Antibody recognition of a Paenibacillus lasso peptide biosynthesis B2 protein

A surface that mixes lysines, hydrophobic side chains and exposed loop backbone poses a double problem: a binder must cover the nonpolar groups while replacing the water it strips from the polar ones. Here an antibody Fv addresses such a site on the lasso peptide biosynthesis B2 protein of Paenibacillus. Every structure and binding effect described is a computational prediction, not a measurement.

Target sequence: MTLEMPPEIFVMQKGTPMLQLIYALFLLREKKMNEVIEYSLKHKRLNPNLKKFINVTKKMLSVSNNSLINRHLELGCLKRSQILFYLACRYGVCVTLKVGFWHYYDSHNRKVLSGHAWVELDGEPYFESQSIKKYKVSFEAKN

Starting Fv: VH: QVQLQQSGAELVRPGTSVKVSCKASGYNFTNNNMEWIKQRPGQGLEWIGVIDSFNGRTNYNEKFRVKATLTADKSSSTAYMQLSSLTSDDSAVYFCARIQESYWGQGTLVTVSA VL: DIVMTQAAPSVPVTPGESVSISCRSSKSLQIGKYGKRLFWFLQRPGQSPQVLIYRITNRASGVPDRFSGSGSGTAFTLRISRVEAEDVGVYYCMQYFEQPFTFGSGTRLEIK

Co-folded model of the target and the binder:
Amino acid sequence: MTLEMPPEIFVMQKGTPMLQLIYALFLLREKKMNEVIEYSLKHKRLNPNLKKFINVTKKMLSVSNNSLINRHLELGCLKRSQILFYLACRYGVCVTLKVGFWHYYDSHNRKVLSGHAWVELDGEPYFESQSIKKYKVSFEAKN
Amino acid sequence: QVQLQQSGAELVRPGTSVKVSCKASGYNFTNNNMEWIKQRPGQGLEWIGVIDSFNGRTNYNEKFRVKATLTADKSSSTAYMQLSSLTSDDSAVYFCARIQESYWGQGTLVTVSA
Amino acid sequence: DIVMTQAAPSVPVTPGESVSISCRSSKSLQIGKYGKRLFWFLQRPGQSPQVLIYRITNRASGVPDRFSGSGSGTAFTLRISRVEAEDVGVYYCMQYFEQPFTFGSGTRLEIK
């Protein structure tokens, strides 16, 4: 049967928040940014469910705070933002994925370019522990 | 600049159908949803439903699920709403809108006359 | 469905004075600091609705600062200071927290 969607549909309908997060990590692990955006937009939900989105993405915080899990799963800011964008589409929650850069000078006075990726919900950074104001946005995608 | 241009007023008989069009310009029609709203004097505003212009998926207010059918034509950047089995309760002004972006069509008056 | 209630069908006002328009929802329109899924619209005679306020307190582009929104949870207020003649019309609150999106019954602002 070509309805491979039943596993994803089943997980997103009946799975626990942690299971849904792990499924998203697995599904998106090998996809590039443009592939994640394209896939997520094709599967966006018209009927929003902000409560479920918040509940599922709270598990992202517990994964990110565990250094062994974070290292093992390779959860950088870019993959985190992709997973948040995917989950927002799955729950019909309007977000903007942003990628930005800024520079600073290291201890040897060399110019270093630093990048960050994040998601904004209701015009505010979502699950960001530090200010993103220093970053100049170079890419964004809206659902 | 974004513009939503709706078809003209309709005067129709009970029991018939009517199709209202909403031609979009000034933005990427296929990447955006379109919403429809009913306004009757004394009844205020009622949200009818939404269509995803990319894939044709819809979600309706249950009150209108049988009454209204939303479609979209990507090639002409036009959204449509068909109202079926018309009664006098269907007499209203109907708007297409991108509500959150504050873009509204001018409205289409539908009058159902017995 | 979330019921939006505007108890006052009309509010008379003298030009230059201030007025408040109330709206209540049957369910919270926010979860913590997120959501706040409430619009205020103005519909002037013969026109389509126009967004005044989004997310409870944010003025839409081009809306004068004499319009302000406040509230949280289930109770919301639109305040209009120094009312002008062009403010005449019907004011609607609308929730977009969950579908079907729903409007209040409207409050007509009348110059007396």

Numbering is sequential along each chain. Antibody residues are marked VH or VL, and unmarked residues belong to the target. Initially, VH CDR2 and VL CDR3 meet the loop from Lys44 to Pro48, while VL CDR1 spans the Leu50 helix and the loop around Asp122. Each variant is made from, and compared with, the best design so far, called the reference.

1. VH Val50→Met, VH Arg57→Leu and VL Arg37→Val replace, respectively, a contact with Leu46, a hydrogen bond to the Lys44 backbone and a salt bridge to Asp122. Relative to the reference, they are predicted to disfavor complex formation strongly. No reliable binding pose emerges. Losing two polar links may contribute, but no mutation can be singled out.

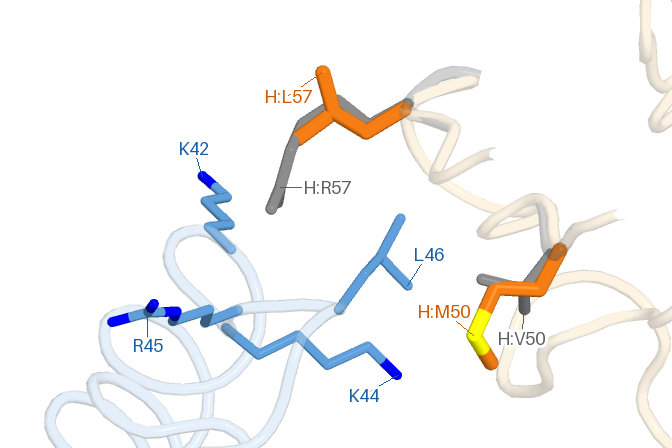
VH Arg57→Leu and Val50→Met overlaid on the reference pose near Lys44 and Leu46, with old side chains gray, new ones orange and target residues blue. Each close-up shows one of several predicted models, with close polar atoms joined by dashes; the description keeps to bonds found in a majority of the models.

2. VH Asn59→Thr alters a residue that only grazes Leu46 and Asn47. The predicted outcome is a gain of affinity, and this variant becomes the reference. The threonine rests against Leu46, and VL Phe101 gains contact with Pro48. Its methyl group probably suits the leucine better than an amide does.

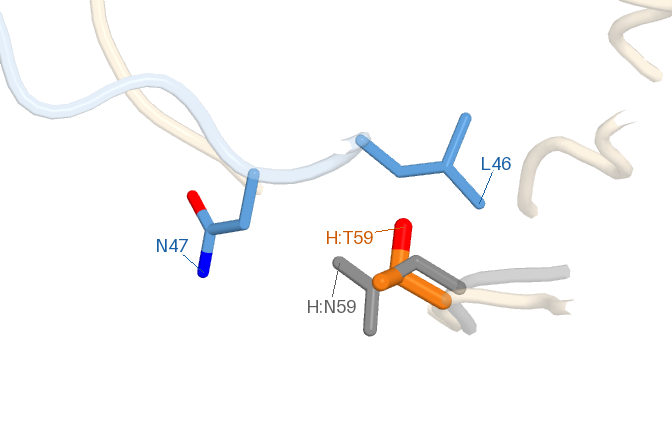
VH Asn59→Thr beside Leu46 and Asn47.

3. VH Thr30→Tyr changes a residue with no steady partner, and VL Ile31→Val shortens one lying against Leu50, Lys51 and Ile54. With both introduced, the modelled antibody binds neither more tightly nor more weakly, so the reference stands. The tyrosine reaches Lys142 without evident net benefit, while the valine keeps the same helix partners.

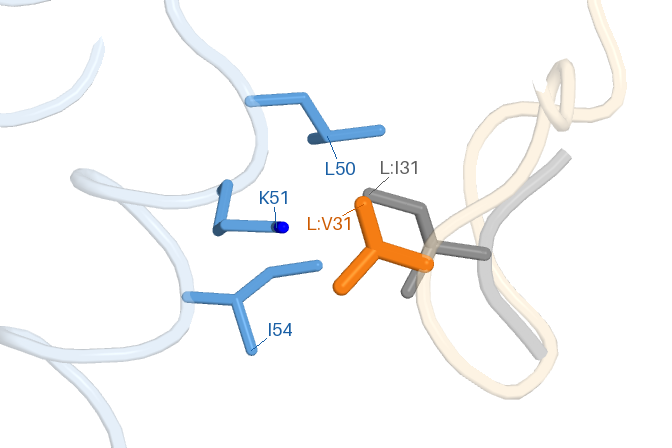
VL Ile31→Val against Leu50, Lys51 and Ile54.

4. VL Gln99→Asn accompanies VL Phe101→Tyr. The glutamine hydrogen-bonds to the Leu46 backbone and touches Asn47, and both residues contact Pro48. The computed outcome is negative for binding. The asparagine only brushes the loop, and the tyrosine has no lasting contact. Either the shorter amide or the added hydroxyl could unsettle the fit.

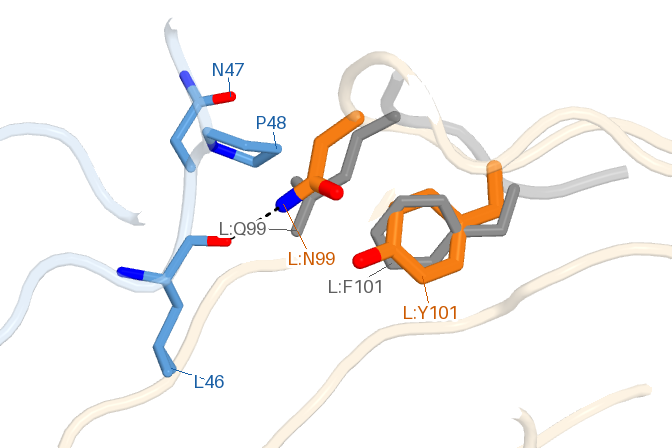
VL Gln99→Asn and Phe101→Tyr near Leu46, Asn47 and Pro48.

5. VH Asp52→Trp, Arg57→Trp and Thr58→Trp all lie near Leu46, which the aspartate contacts and the other two skim. The prediction is a large regression from the reference. The model finds no convincing complex, plausibly because three indole rings overcrowd one loop.

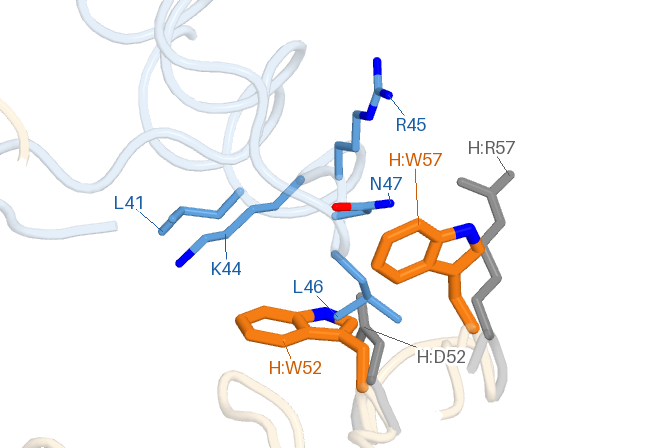
VH Arg57→Trp and Asp52→Trp overlaid on the reference pose near Lys44, Arg45 and Leu46.

6. VH Thr30→Tyr, VL Ile31→Val and VL Gln99→Asn combine changes at an unengaged position, the helix contact and the bond to the Leu46 backbone. In the model they seem to favor complex formation, and all three enter the reference. The asparagine keeps the backbone bond, the valine holds the helix, the tyrosine grazes Lys142, and VH Asp52 gains a salt bridge to Lys44. Comparison with variant 3 credits VL Asn99 in this background, perhaps because a shorter amide lets the loop sit closer. Suspicion in variant 4 therefore shifts toward VL Tyr101.

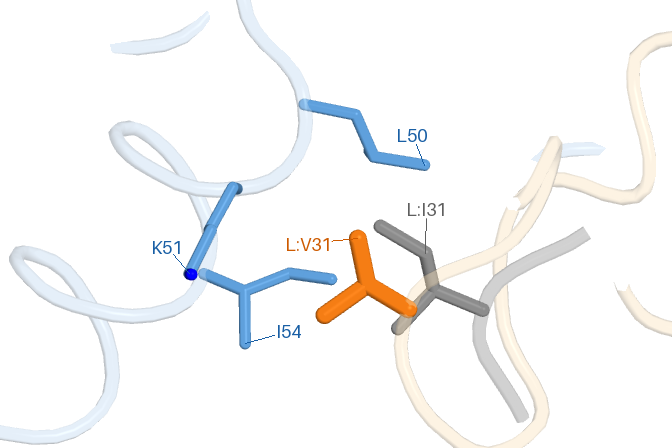
VL Ile31→Val with Leu50, Lys51 and Ile54.

7. VH Asp52→Phe removes the partner of Lys44 and Leu46, VH Phe54→Tyr modifies a ring on Leu41, and VL Glu98→Phe replaces a marginal neighbor of Pro48. A large loss of affinity is predicted, with no dependable pose. Exchanging the lysine's counter-charge for a bulky ring is one possible cause.

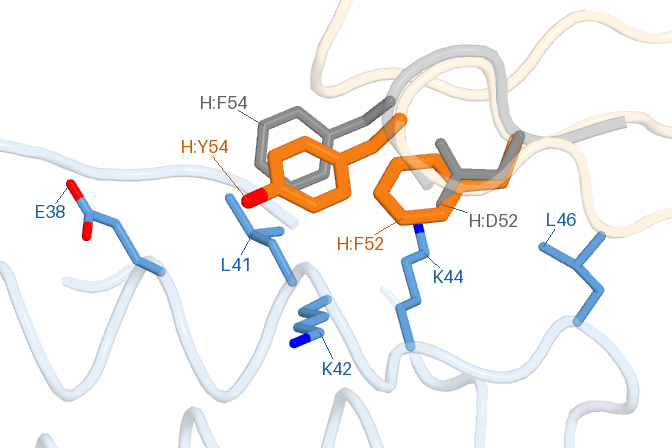
VH Asp52→Phe and Phe54→Tyr near Leu41, Lys44 and Leu46.

8. VL Tyr34→Ser removes a ring that lies against Ile54, Leu121 and Tyr126. Once it is introduced, the antibody is expected to bind more weakly. Serine makes only glancing contact with Leu50 and Ile54, and is apparently too small to cover this hydrophobic patch.

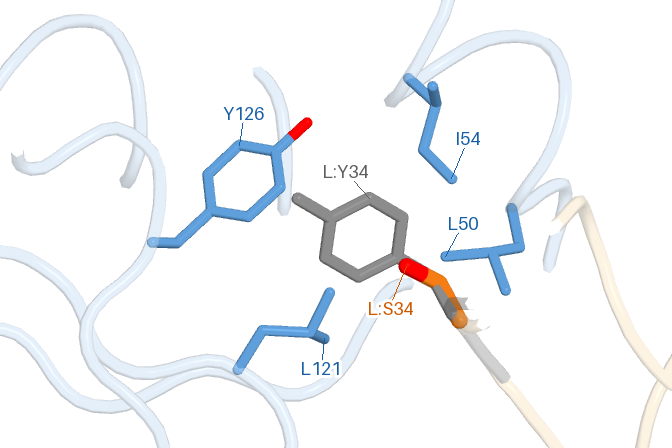
VL Tyr34→Ser among Ile54, Leu121 and Tyr126.

9. VL Val31→Trp, Tyr34→Leu and Arg55→Lys alter, in turn, the helix contact, the ring on Leu121 and Tyr126, and a hydrogen bond to the Asp122 backbone. The computed result is strongly negative for binding. Without a trustworthy pose the cause is uncertain, though tryptophan may not fit where valine and isoleucine do.

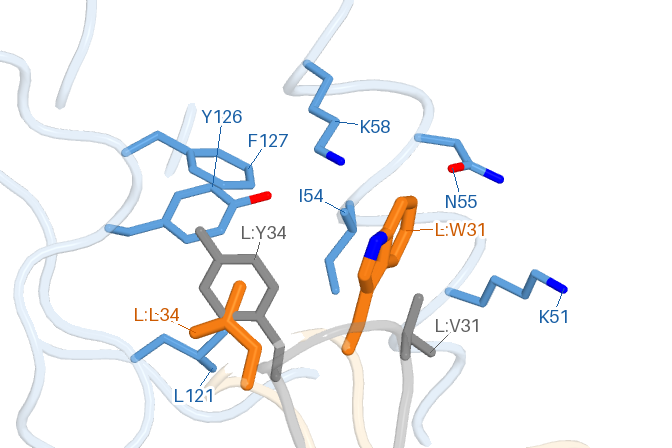
VL Tyr34→Leu and Val31→Trp near Lys51, Ile54, Leu121 and Tyr126.

10. VH Arg57→Leu removes a positive charge close to Arg45, VL Tyr34→Arg replaces the ring on the hydrophobic patch, and VL Gly35→Leu enlarges a residue just touching Leu50 and Asp122. Predicted binding falls far behind the reference, and no settled pose results. Charge on the patch, or bulk in place of glycine, may outweigh any relief of repulsion.

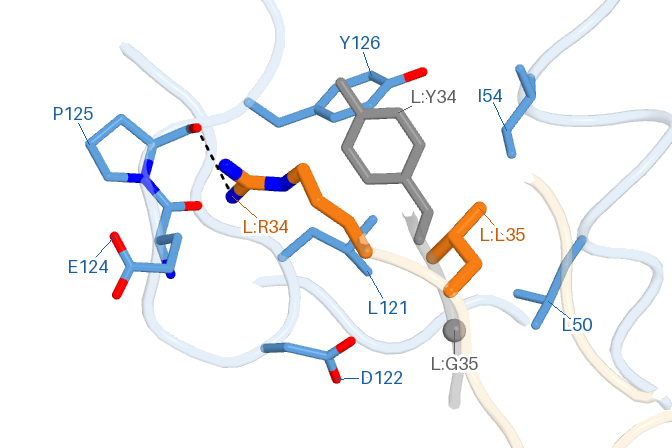
VL Tyr34→Arg and Gly35→Leu near Ile54, Leu121, Asp122 and Tyr126.

11. VH Phe29→Asp, VH Arg57→Gln and VL Glu98→Gly change a residue without steady contact, the charge near Arg45 and a peripheral neighbor of Pro48. They seem to leave modelled complex formation unaffected and are not retained. The glutamine bonds to the Lys44 backbone, while the aspartate and glycine merely brush Lys142 and Pro48, respectively. VH Arg57 thus appears replaceable, at least by another hydrogen-bond donor.

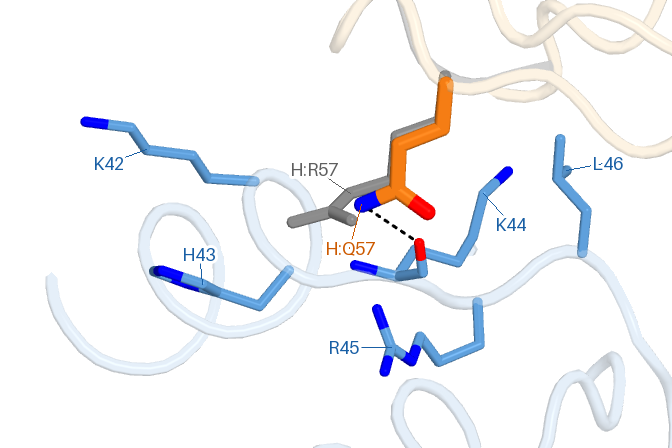
VH Arg57→Gln beside Lys44, Arg45 and Leu46.

12. VH Phe29→Asn, at the same unengaged position, joins VL Arg37→Thr and VL Asn99→Ser, which replace the partners of Asp122 and the Leu46 backbone. Predicted affinity is essentially unchanged, and the reference stays. The salt bridge and backbone bond both disappear, though the serine still touches Asn47 and VH Asn29 remains unengaged. New contacts may compensate: VH Tyr30 with Ala141, VH Arg57 with the Lys44 backbone, and VH Gln100 with Cys94.

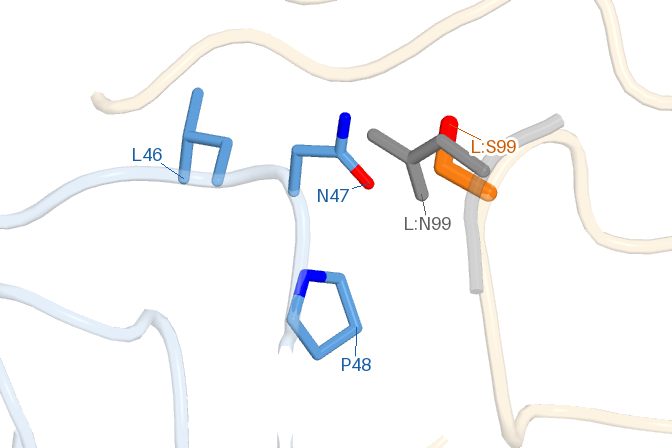
VL Asn99→Ser beside Leu46, Asn47 and Pro48.

13. VL Asn99→Tyr replaces the amide that bonds to the Leu46 backbone and touches Asn47. With this mutation, the antibody becomes a weaker binder in the model. The ring covers Leu46 through Pro48, and VH Tyr30 reaches Ala141, but the hydrogen bond is gone, VL Phe97 leaves Leu50 and VL Phe101 leaves Pro48. The added bulk probably props its neighbors away from the target.

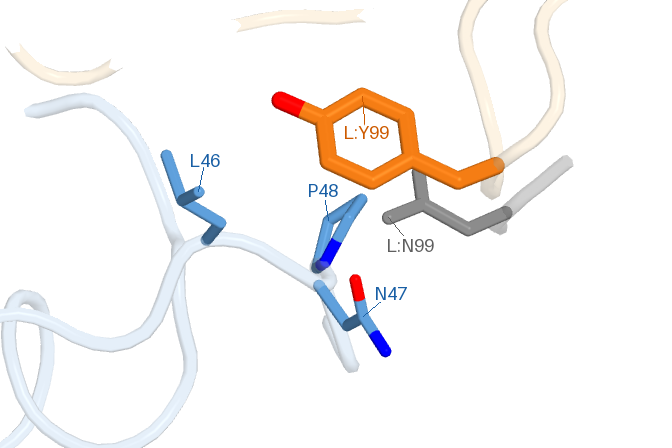
VL Asn99→Tyr beside Leu46, Asn47 and Pro48.

14. VH Asn33→Trp and Asp52→Gln change two partners of Lys44, one hydrogen-bonded and one salt-bridged. The computed effect on binding is negative. Both new residues touch Leu46, the tryptophan lies along Lys44 and VH Tyr30 meets Leu41, but VL Asn99 loses its backbone bond. Extra packing seems a poor substitute for polar groups around the lysine's charge.

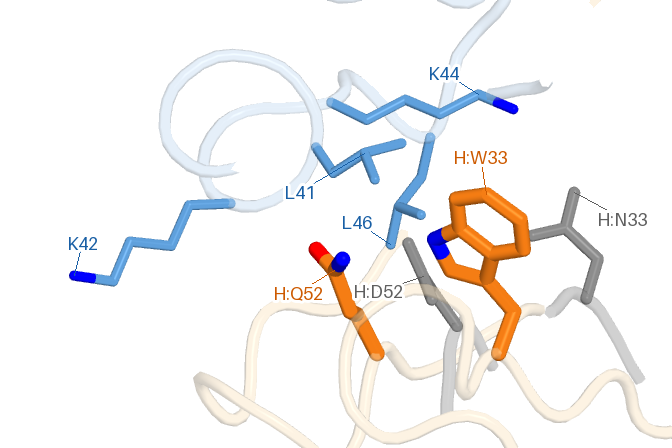
VH Asp52→Gln and Asn33→Trp near Leu41, Lys44 and Leu46.

15. VH Phe29→Asp and Asn31→Ser alter two residues with no persistent target contact. Predicted binding improves, and the pair joins the reference. The aspartate forms a salt bridge with Lys142, the serine grazes Asn143, and VH Arg57 regains the Lys44 backbone. The ion pair is a plausible cause, but the same aspartate does not form it in variant 11, so neither mutation earns sole credit.

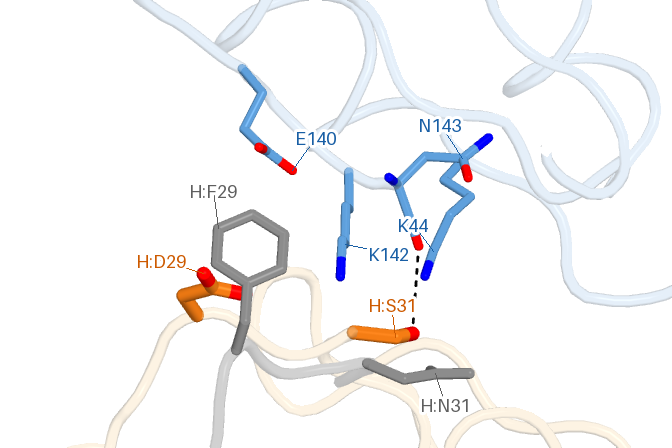
VH Phe29→Asp and Asn31→Ser near Lys142 and Asn143.

16. VH Asn55→Ile, VH Arg57→Leu and VL Arg55→Tyr all replace side chains bonded to target backbone: the first at Leu41 and Lys44, the second at Lys44, the third at Asp122. They are predicted to disfavor complex formation sharply. No credible pose remains, possibly because those backbone groups are left without polar partners.

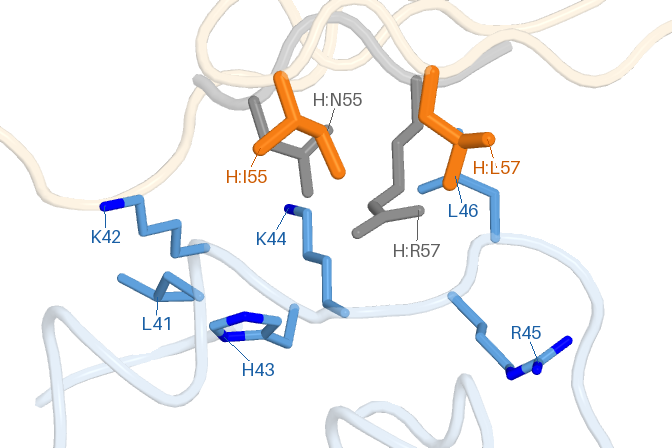
VH Asn55→Ile and Arg57→Leu near Leu41, Lys42 and Lys44.

17. VL Phe97→Ser removes a ring from Leu50, and VL Asn99→Ile removes an amide bonded to Asn47 and the Leu46 backbone. The predicted outcome is a loss of affinity. The serine only skims Pro48, and the isoleucine touches Asn47 and Pro48 without hydrogen bonding. Either loss could be responsible, and renewed contact between VH Thr59 and Leu46 does not offset them.

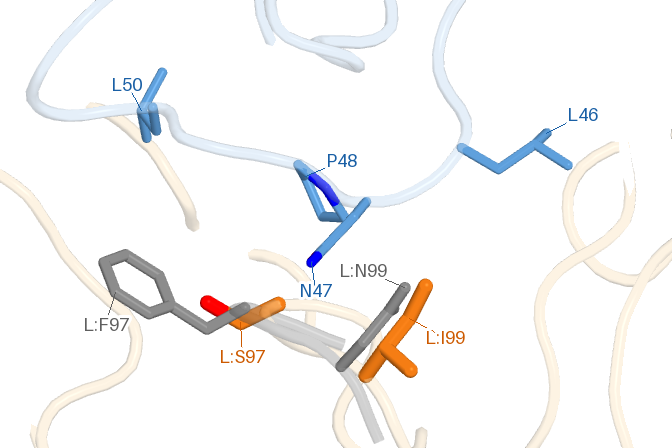
VL Asn99→Ile and Phe97→Ser near Leu46, Asn47, Pro48 and Leu50.

The best design overall is variant 15, which carries VH Phe29→Asp, Thr30→Tyr, Asn31→Ser and Asn59→Thr, with VL Ile31→Val and Gln99→Asn. It is predicted to bind far better than the starting Fv, and its interface is modelled with confidence.

Final Fv: VH: QVQLQQSGAELVRPGTSVKVSCKASGYNDYSNNMEWIKQRPGQGLEWIGVIDSFNGRTTYNEKFRVKATLTADKSSSTAYMQLSSLTSDDSAVYFCARIQESYWGQGTLVTVSA VL: DIVMTQAAPSVPVTPGESVSISCRSSKSLQVGKYGKRLFWFLQRPGQSPQVLIYRITNRASGVPDRFSGSGSGTAFTLRISRVEAEDVGVYYCMQYFENPFTFGSGTRLEIK

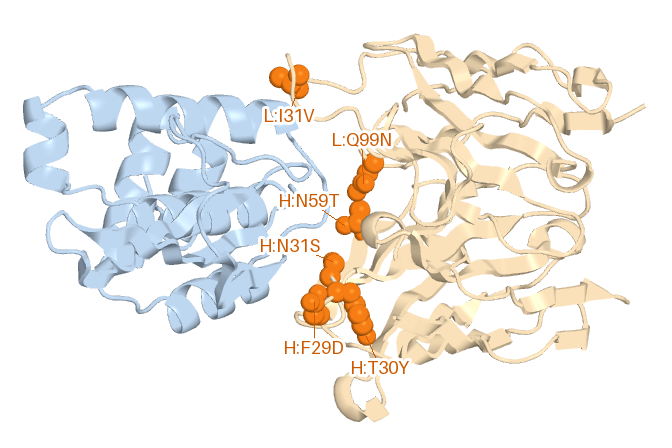
The final complex, with the target pale blue, the antibody pale orange and side chains that differ from the start as orange spheres.

Along the central loop, the predictions favor compact polar side chains: VH Asn33 and Asp52 at Lys44, VH Asn55 and a donor at VH position 57 on the nearby backbone, and VL Asn99 on the backbone of Leu46. Nonpolar surfaces are met by VH Val50 and Thr59 at Leu46, VH Phe54 at Leu41, VL Val31 and Phe97 at the Leu50 helix, and VL Phe101 at Pro48. The patch of Ile54, Leu121 and Tyr126 prefers the ring of VL Tyr34 to serine. At the edges, VH Asp29 complements Lys142 and VL Arg37 and Arg55 engage Asp122, although the VL Arg37 salt bridge can be lost in one combination without net cost.

The predictions disfavor bulky or nonpolar residues at VL position 99 and combinations that crowd VH CDR2 or trade its polar groups for hydrophobic ones. Since most mutations occur in groups, the firmest preferences are those for VH Thr59, VL Tyr34 and VL Asn99.